The target is acireductone dioxygenase from an unclassified Peniophora, an enzyme of the methionine salvage pathway; the sequence shown may be one domain of the protein.

Target sequence: MRARYFDPTAPGDQRAPHGSGRSVSLEHLKSIGAGYWSVPVDQPDWEDKINEVAKERGYKNRDVINVSKKGLGEAYEAKLKIFFEEHMHEDEEIRYVLEGSGYFDLRQHNGSDEEWIRVQVTPGDLLVVPAGIYHRFTLDEENRIKAMRLFKEEPKWTPHNRSTETDQNPFRLGYLESLKGAVSVA

The starting binder is an 88-residue minibinder: GRRIRYDGEELEVNEQVLAYPNYENLSRRRFAQILVFFGIPLADITDEVWAEQQRRAAEARARGMPSDEFESAFYRWVAELRERARRR

Structure prediction before any mutation:
Amino acid sequence: MRARYFDPTAPGDQRAPHGSGRSVSLEHLKSIGAGYWSVPVDQPDWEDKINEVAKERGYKNRDVINVSKKGLGEAYEAKLKIFFEEHMHEDEEIRYVLEGSGYFDLRQHNGSDEEWIRVQVTPGDLLVVPAGIYHRFTLDEENRIKAMRLFKEEPKWTPHNRSTETDQNPFRLGYLESLKGAVSVA
Amino acid sequence: GRRIRYDGEELEVNEQVLAYPNYENLSRRRFAQILVFFGIPLADITDEVWAEQQRRAAEARARGMPSDEFESAFYRWVAELRERARRR
């Protein structure tokens, strides 16, 4: 996993690297509510390790999504559009990369500064995107990713695209409050 | 978004109908929205087509089919339905 601030002036479409020279540490990602585990897919016990994380965080269900032309067929372009719209969820988004790679862009909130952090994920990366954070997903230039999705018992998966209305969503407001250190969030 | 009238209800149809569905557990309304999104005429979304979706989902659950495999098979089946509809 590698994280850098997104460079909007770099050439190329959404799948181009857009990497600035400014690296983002795992500690900084954790400070904005992201979670991360490294569970290499070629370890014999990788599934046991995923099960331990799931138990610790209360993940009850899982499935697999294949973001590629083959996997999504006629839904491919529509799904890519949905994923790259800036949005939030009312539950955390948990993804374990099985194959391929991609970008999760996380919108940091640092007072009035809202830069994109581009997180490159590769096989063995388990990323947690917190509820209420504005984010988006895109493939990279390899044009596919296969990921396990993990869920709490009854996930609220509806994406809430960024808008003045979504800015007032209770989960958005709760997320922002958690960044102040005034909200007890485990 | 496009609006359709299905089973006595008015439903909106746009790409958002594809956001985060569990294809093994689609409601009949969401199933119809998805098929219309892919270009299946509303008249072709019959009780028989719905029953086939239910049968396919039940088989997938019984076999423990991975969700990405079911989703891929679903899209292939929708393409077949559209082709049949195009032929009359």

The site centres on the target's helical residues from Gly71 to Phe83, which mix nonpolar side chains with the charges of Glu74, Lys79 and Lys81. A strand carrying Val64, Ile65 and Asn66 and a loop carrying Trp157 and Pro159 complete it. The binder meets this surface with a loop and helices 1 and 3.

All structures and binding outcomes here are predictions, with no experimental measurements behind them. Each round makes replacements in the binder and compares the result with the template, the best design so far.

## Round 1: positions 18 and 68

The p.Leu18Ile/p.Asp68Tyr variant is predicted to associate less readily than the template. Binder loop residue Leu18 packs against target Ala75 and Lys79 and makes a backbone hydrogen bond to the latter, while Asp68 in helix 3 rests on target Val64 and Ile65. The variant cannot be placed confidently. Branching near the backbone at 18 or added bulk at 68 could be responsible.

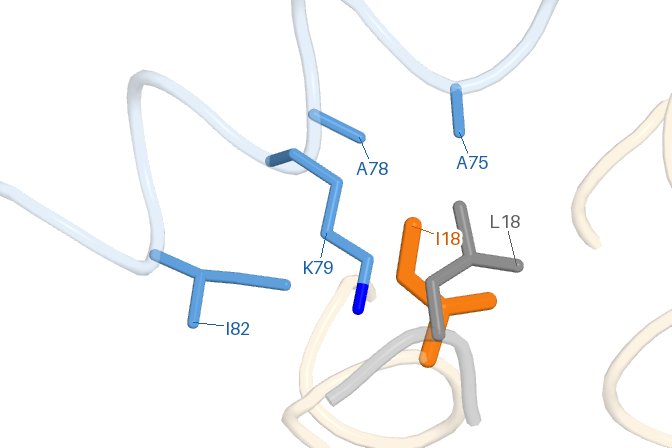
Close-up of p.Leu18Ile, with the old side chain gray, the new one orange, and target Ala75, Ala78, Lys79 and Ile82 blue. Throughout, dashed lines are the polar contacts of just the one model drawn; the description keeps to bonds found in a majority of the models.

## Round 2: position 38

For p.Phe38Leu, we would expect much weaker binding than the template's. In binder helix 1, Phe38 lies against target Glu74 and Ala75. Leucine yields no reliable pose, suggesting that this patch needs the ring's shape and reach as well as a nonpolar partner.

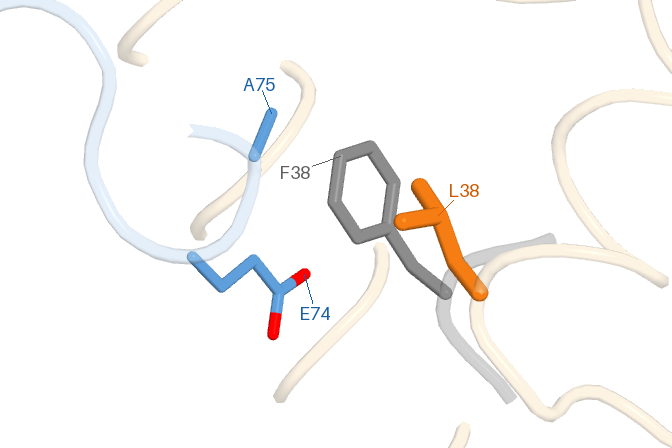
The p.Phe38Leu replacement beside target Glu74 and Ala75.

## Round 3: position 68

The predicted outcome of p.Asp68Glu for target engagement is a large loss. Glutamate keeps the charge and adds just a methylene, yet the binding pose becomes uncertain. The short aspartate probably fits against target Val64 and Ile65 in a way that a longer side chain cannot.

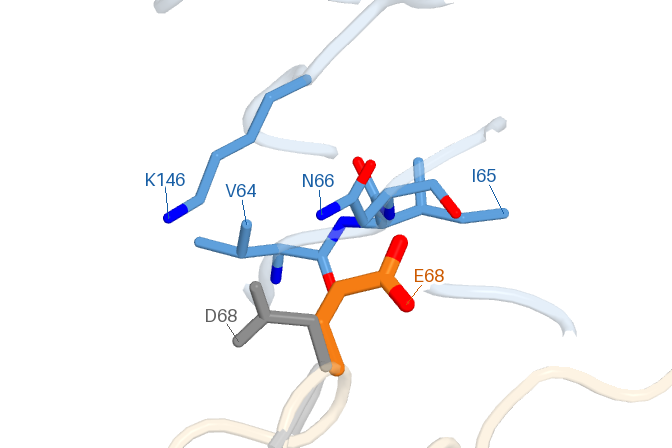
The p.Asp68Glu variant laid onto the template's pose, near target Val64, Ile65, Asn66 and Lys146.

## Round 4: positions 20, 72 and 82

For p.Tyr20Phe/p.Ser72Tyr/p.Arg82Gln, the predicted affinity holds about steady, and the template is retained. Binder loop residue 20 goes from grazing target Lys79 to packing on Trp157. In helix 3, Tyr72 gives up serine's hydrogen bond to the target Gly71 backbone, packs on target Asn66, Gly71 and Leu72, and hydrogen-bonds to Asn66. Binder Asp68 also bonds to Asn66, losing its contact with Ile65.

Meanwhile, binder Gln82 reduces arginine's salt bridge with target Glu74 to a hydrogen bond. Gains and losses may cancel, but their shares cannot be separated.

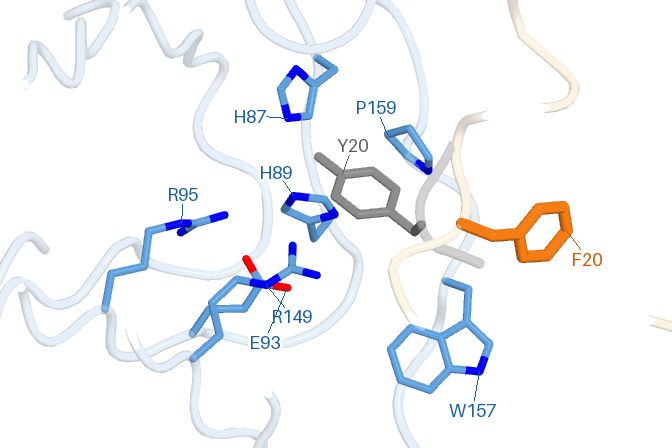
The p.Tyr20Phe replacement among target residues including His87, Arg95, Arg149, Trp157 and Pro159.

## Round 5: positions 21, 67 and 75

The p.Pro21Asp/p.Ser67His/p.Tyr75Val variant is modelled as associating far less readily than the template. Binder Pro21, in the loop, only brushes target Arg149. In helix 3, Ser67 hydrogen-bonds to the target Val64 backbone and Tyr75 covers target Leu72 and Ala75. No dependable pose emerges. A freer loop, a bulkier residue at 67 and a missing ring at 75 are all possible causes.

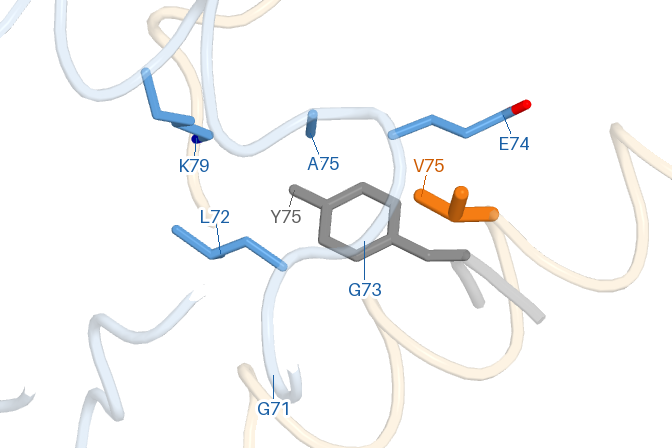
The p.Tyr75Val replacement with target Gly71 through Ala75 and Lys79.

## Round 6: positions 16, 68 and 79

For p.Gln16Val/p.Asp68Gln/p.Ala79Ser, we would expect weaker binding than the template's. Binder Gln16, in the loop, barely reaches target Ile82 and Asn161, and Ala79 in helix 3 is similarly marginal at target Glu74. The variant's placement is unresolved. Lengthening binder Asp68 beside target Val64 and Ile65 is the likeliest cause given round 3, though it is not isolated here.

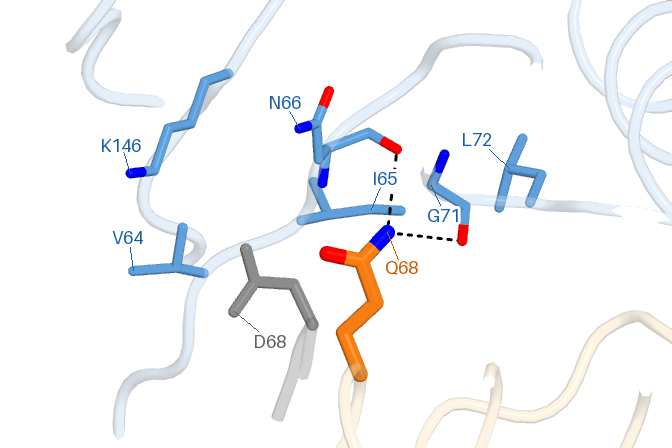
The p.Asp68Gln replacement near target Val64, Ile65, Asn66 and Lys146.

## Round 7: position 67

The computed effect of p.Ser67Ala on engagement is a loss. Alanine lacks the hydroxyl available to binder Ser67 for bonding to the target Val64 backbone, and the variant has no confident pose. A small polar group seems to help secure helix 3 against the strand.

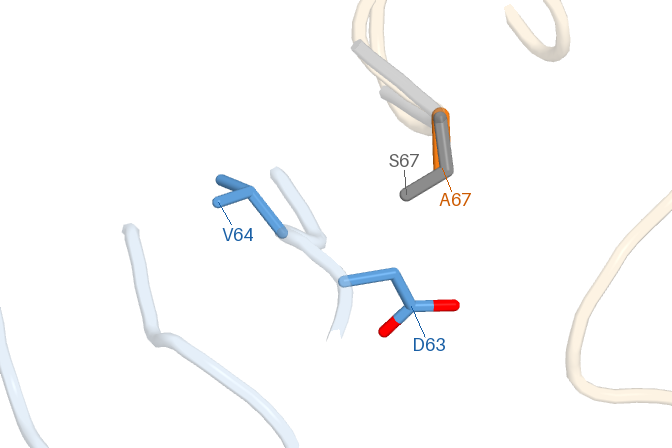
The p.Ser67Ala replacement beside target Asp63 and Val64.

## Round 8: position 75

For p.Tyr75Ser, the predicted affinity declines sharply. Serine keeps a hydroxyl but removes the ring that packs on target Leu72 and Ala75, and the complex is no longer modelled reliably. Together with the valine in round 5, this suggests that the position needs a broad packing surface.

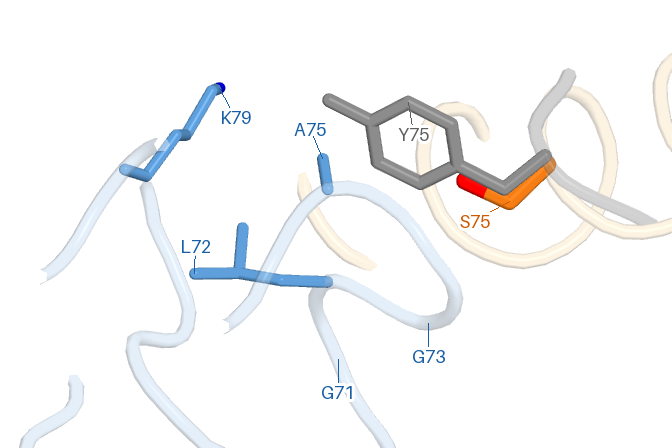
The p.Tyr75Ser replacement with target Gly71, Leu72, Gly73, Ala75 and Lys79.

## Round 9: position 72

The p.Ser72Phe variant is predicted to associate far more readily than the template, and replaces it. Serine's hydrogen bond to the target Gly71 backbone gives way to ring packing on target Asn66, Gly71 and Leu72. Binder Tyr20 gains contact with target Phe83, and binder Asp68 trades packing on Ile65 for a hydrogen bond to Asn66.

Glycine leaves the target backbone exposed, and covering it and the adjacent leucine with a flat ring plausibly outweighs the lost bond. Tyrosine packs similarly in round 4 without a net gain, so either its hydroxyl or the accompanying replacements may offset the benefit.

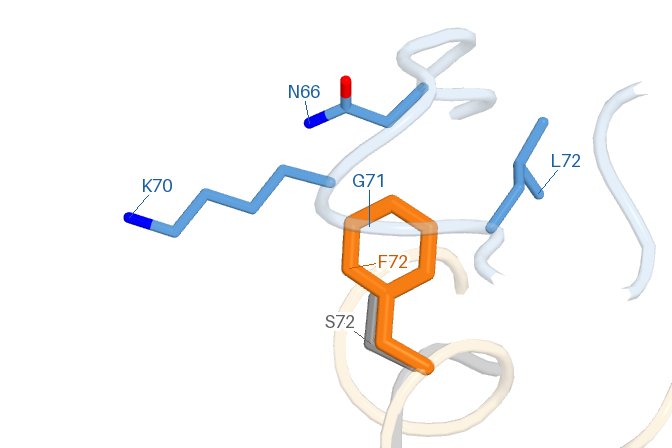
The p.Ser72Phe replacement with target Asn66, Lys70, Gly71 and Leu72.

## Round 10: positions 71 and 72

For p.Glu71Gln/p.Phe72Trp, we would expect binding far weaker than the new template's. Binder Glu71, in helix 3, forms a salt bridge with target Lys79, which neutral glutamine cannot reproduce. Tryptophan may also be too large for the space by target Asn66, Gly71 and Leu72. The pose is uncertain, and either replacement could account for the loss.

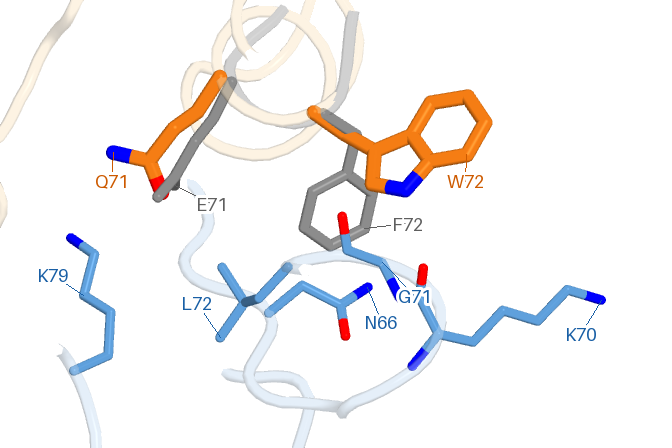
The p.Glu71Gln/p.Phe72Trp variant laid onto the template's pose, with target Asn66, Lys70, Gly71, Leu72 and Lys79.

## Round 11: positions 67 and 72

The modelled outcome of p.Ser67Ala/p.Phe72Ala is a large loss of engagement. Binder Ser67 now touches target Asp63 as well as bonding to the Val64 backbone, and binder Phe72 covers target Gly71 and its surroundings. The alanines remove both hydroxyl and ring, leaving no trustworthy pose. Rounds 7 and 9 suggest that both contribute.

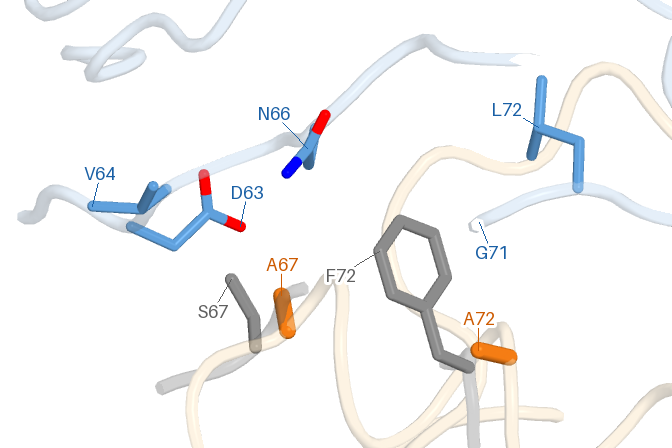
The p.Ser67Ala/p.Phe72Ala replacements with target Asp63, Val64, Asn66, Gly71 and Leu72.

## Round 12: positions 18 and 72

For p.Leu18Ile/p.Phe72Ala, the computed affinity falls steeply. In this template, binder Leu18 packs on target Ala75 and keeps its backbone bond to Lys79. The variant cannot be positioned with confidence. Removing the Phe72 ring from target Gly71 and Leu72 could be explanation enough, so isoleucine's own effect remains unknown.

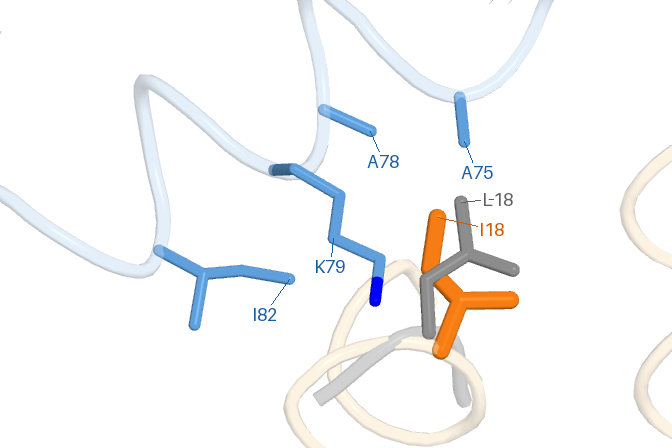
The p.Leu18Ile replacement with target Ala75, Ala78, Lys79 and Ile82.

## Round 13: positions 16 and 32

The p.Gln16Met/p.Ala32Val variant is predicted to associate more readily than the template, and both replacements are carried forward. Binder Gln16 only skims target Ile82, Pro159 and Asn161, whereas Met16 packs on Pro159. Binder Asn22 also gains contact with target Trp157. Residue 32, in helix 1, has no steady target contact before or after. Flexible, nonpolar methionine may suit the proline ring, but an indirect contribution from valine cannot be excluded.

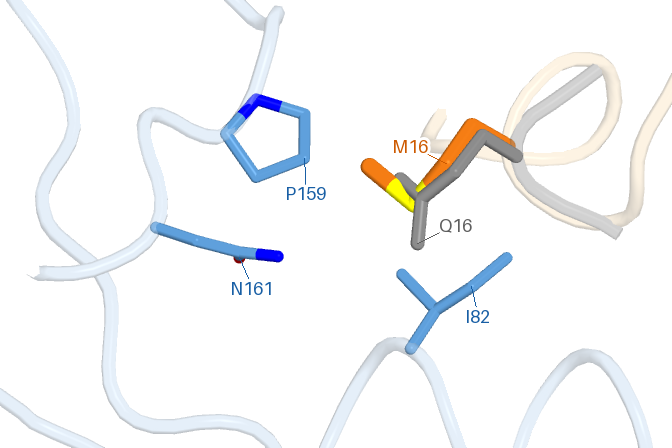
The p.Gln16Met replacement near target Ile82, Pro159 and Asn161.

## Round 14: positions 18, 38 and 72

For p.Leu18Ala/p.Phe38Tyr/p.Phe72Val, we would expect much weaker binding than the template's. Alanine shortens the side chain packed on target Ala75, tyrosine adds a hydroxyl to the ring against target Glu74 and Ala75, and valine removes the ring over target Gly71 and Leu72. No confident pose results. Lost packing is a reasonable inference, though no single replacement can be blamed.

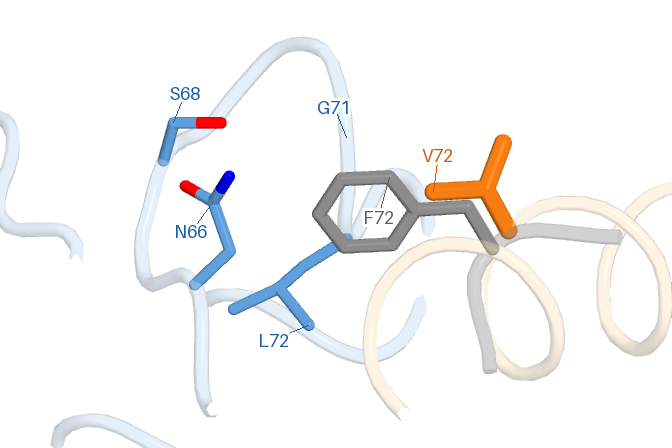
The variant carrying p.Phe72Val laid onto the template's pose, with target Asn66, Ser68, Gly71 and Leu72.

## Round 15: positions 17, 24 and 79

The predicted outcome of p.Val17Ala/p.Glu24Phe/p.Ala79Pro for engagement is an improvement, and the variant becomes the template. Binder loop residues 17 and 24 have no steady target contact in either form, and Pro79 in helix 3 merely grazes target Glu74, which alanine does not steadily touch in the preceding template.

Elsewhere, binder Tyr23 gains a hydrogen bond to target Lys79, binder Glu71 packs on target Leu72, and binder Glu15 shifts its packing from target Ala78 to Ile82. The replaced residues' own contacts do not explain the gain; a small adjustment of the binder's shape may.

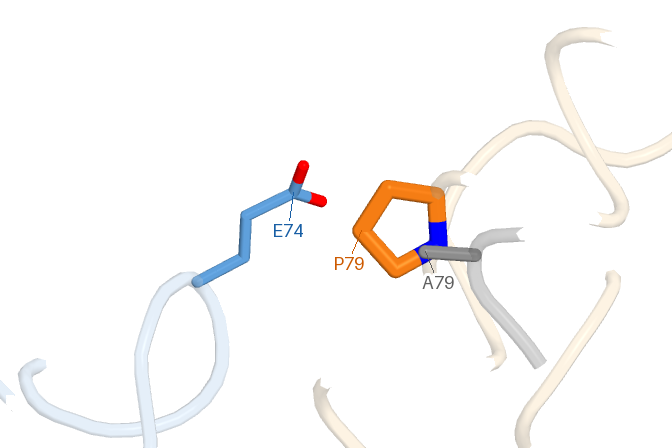
The p.Ala79Pro replacement near target Glu74.

## The resulting design

The best design overall carries p.Gln16Met/p.Val17Ala/p.Glu24Phe/p.Ala32Val/p.Ser72Phe/p.Ala79Pro. It has a confidently modelled interface and is predicted to bind far better than the starting binder.

Final sequence: GRRIRYDGEELEVNEMALAYPNYFNLSRRRFVQILVFFGIPLADITDEVWAEQQRRAAEARARGMPSDEFEFAFYRWVPELRERARRR

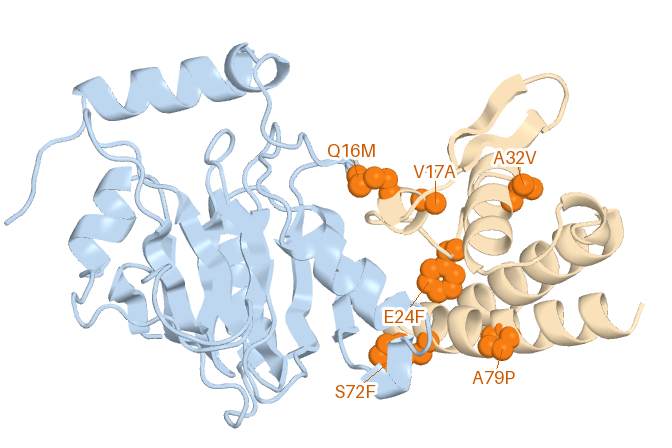
The whole final complex, with the target pale blue, the binder pale orange and side chains that differ from the start as orange spheres.

## What the target wants

The predictions favor aromatic cover over the target's helical surface: binder Phe72 on target Asn66, Gly71 and Leu72, Tyr75 on target Leu72, Ala75 and Lys79, and Phe38 on target Glu74 and Ala75. Along the target strand they favor short polar side chains, with binder Ser67 bonding to the Val64 backbone and Asp68 to Asn66. Single replacements support each of these five choices.

Evidence for the rest is less direct. Binder Glu15, Glu71 and Arg82 pair with the opposite charges of target Lys81, Lys79 and Glu74, respectively. Binder Leu18 and Phe37 supply nonpolar packing on the target helix, while Tyr20 and Asn22 reach target Trp157 and Tyr23 bonds to target Lys79.

The predictions disfavor shrinking the aromatic side chains at binder positions 38, 72 and 75, lengthening Asp68, and removing the Ser67 hydroxyl. Tryptophan at 72, a neutral residue at 71 and substitutes for Leu18 also warrant caution, although they appear only alongside other replacements.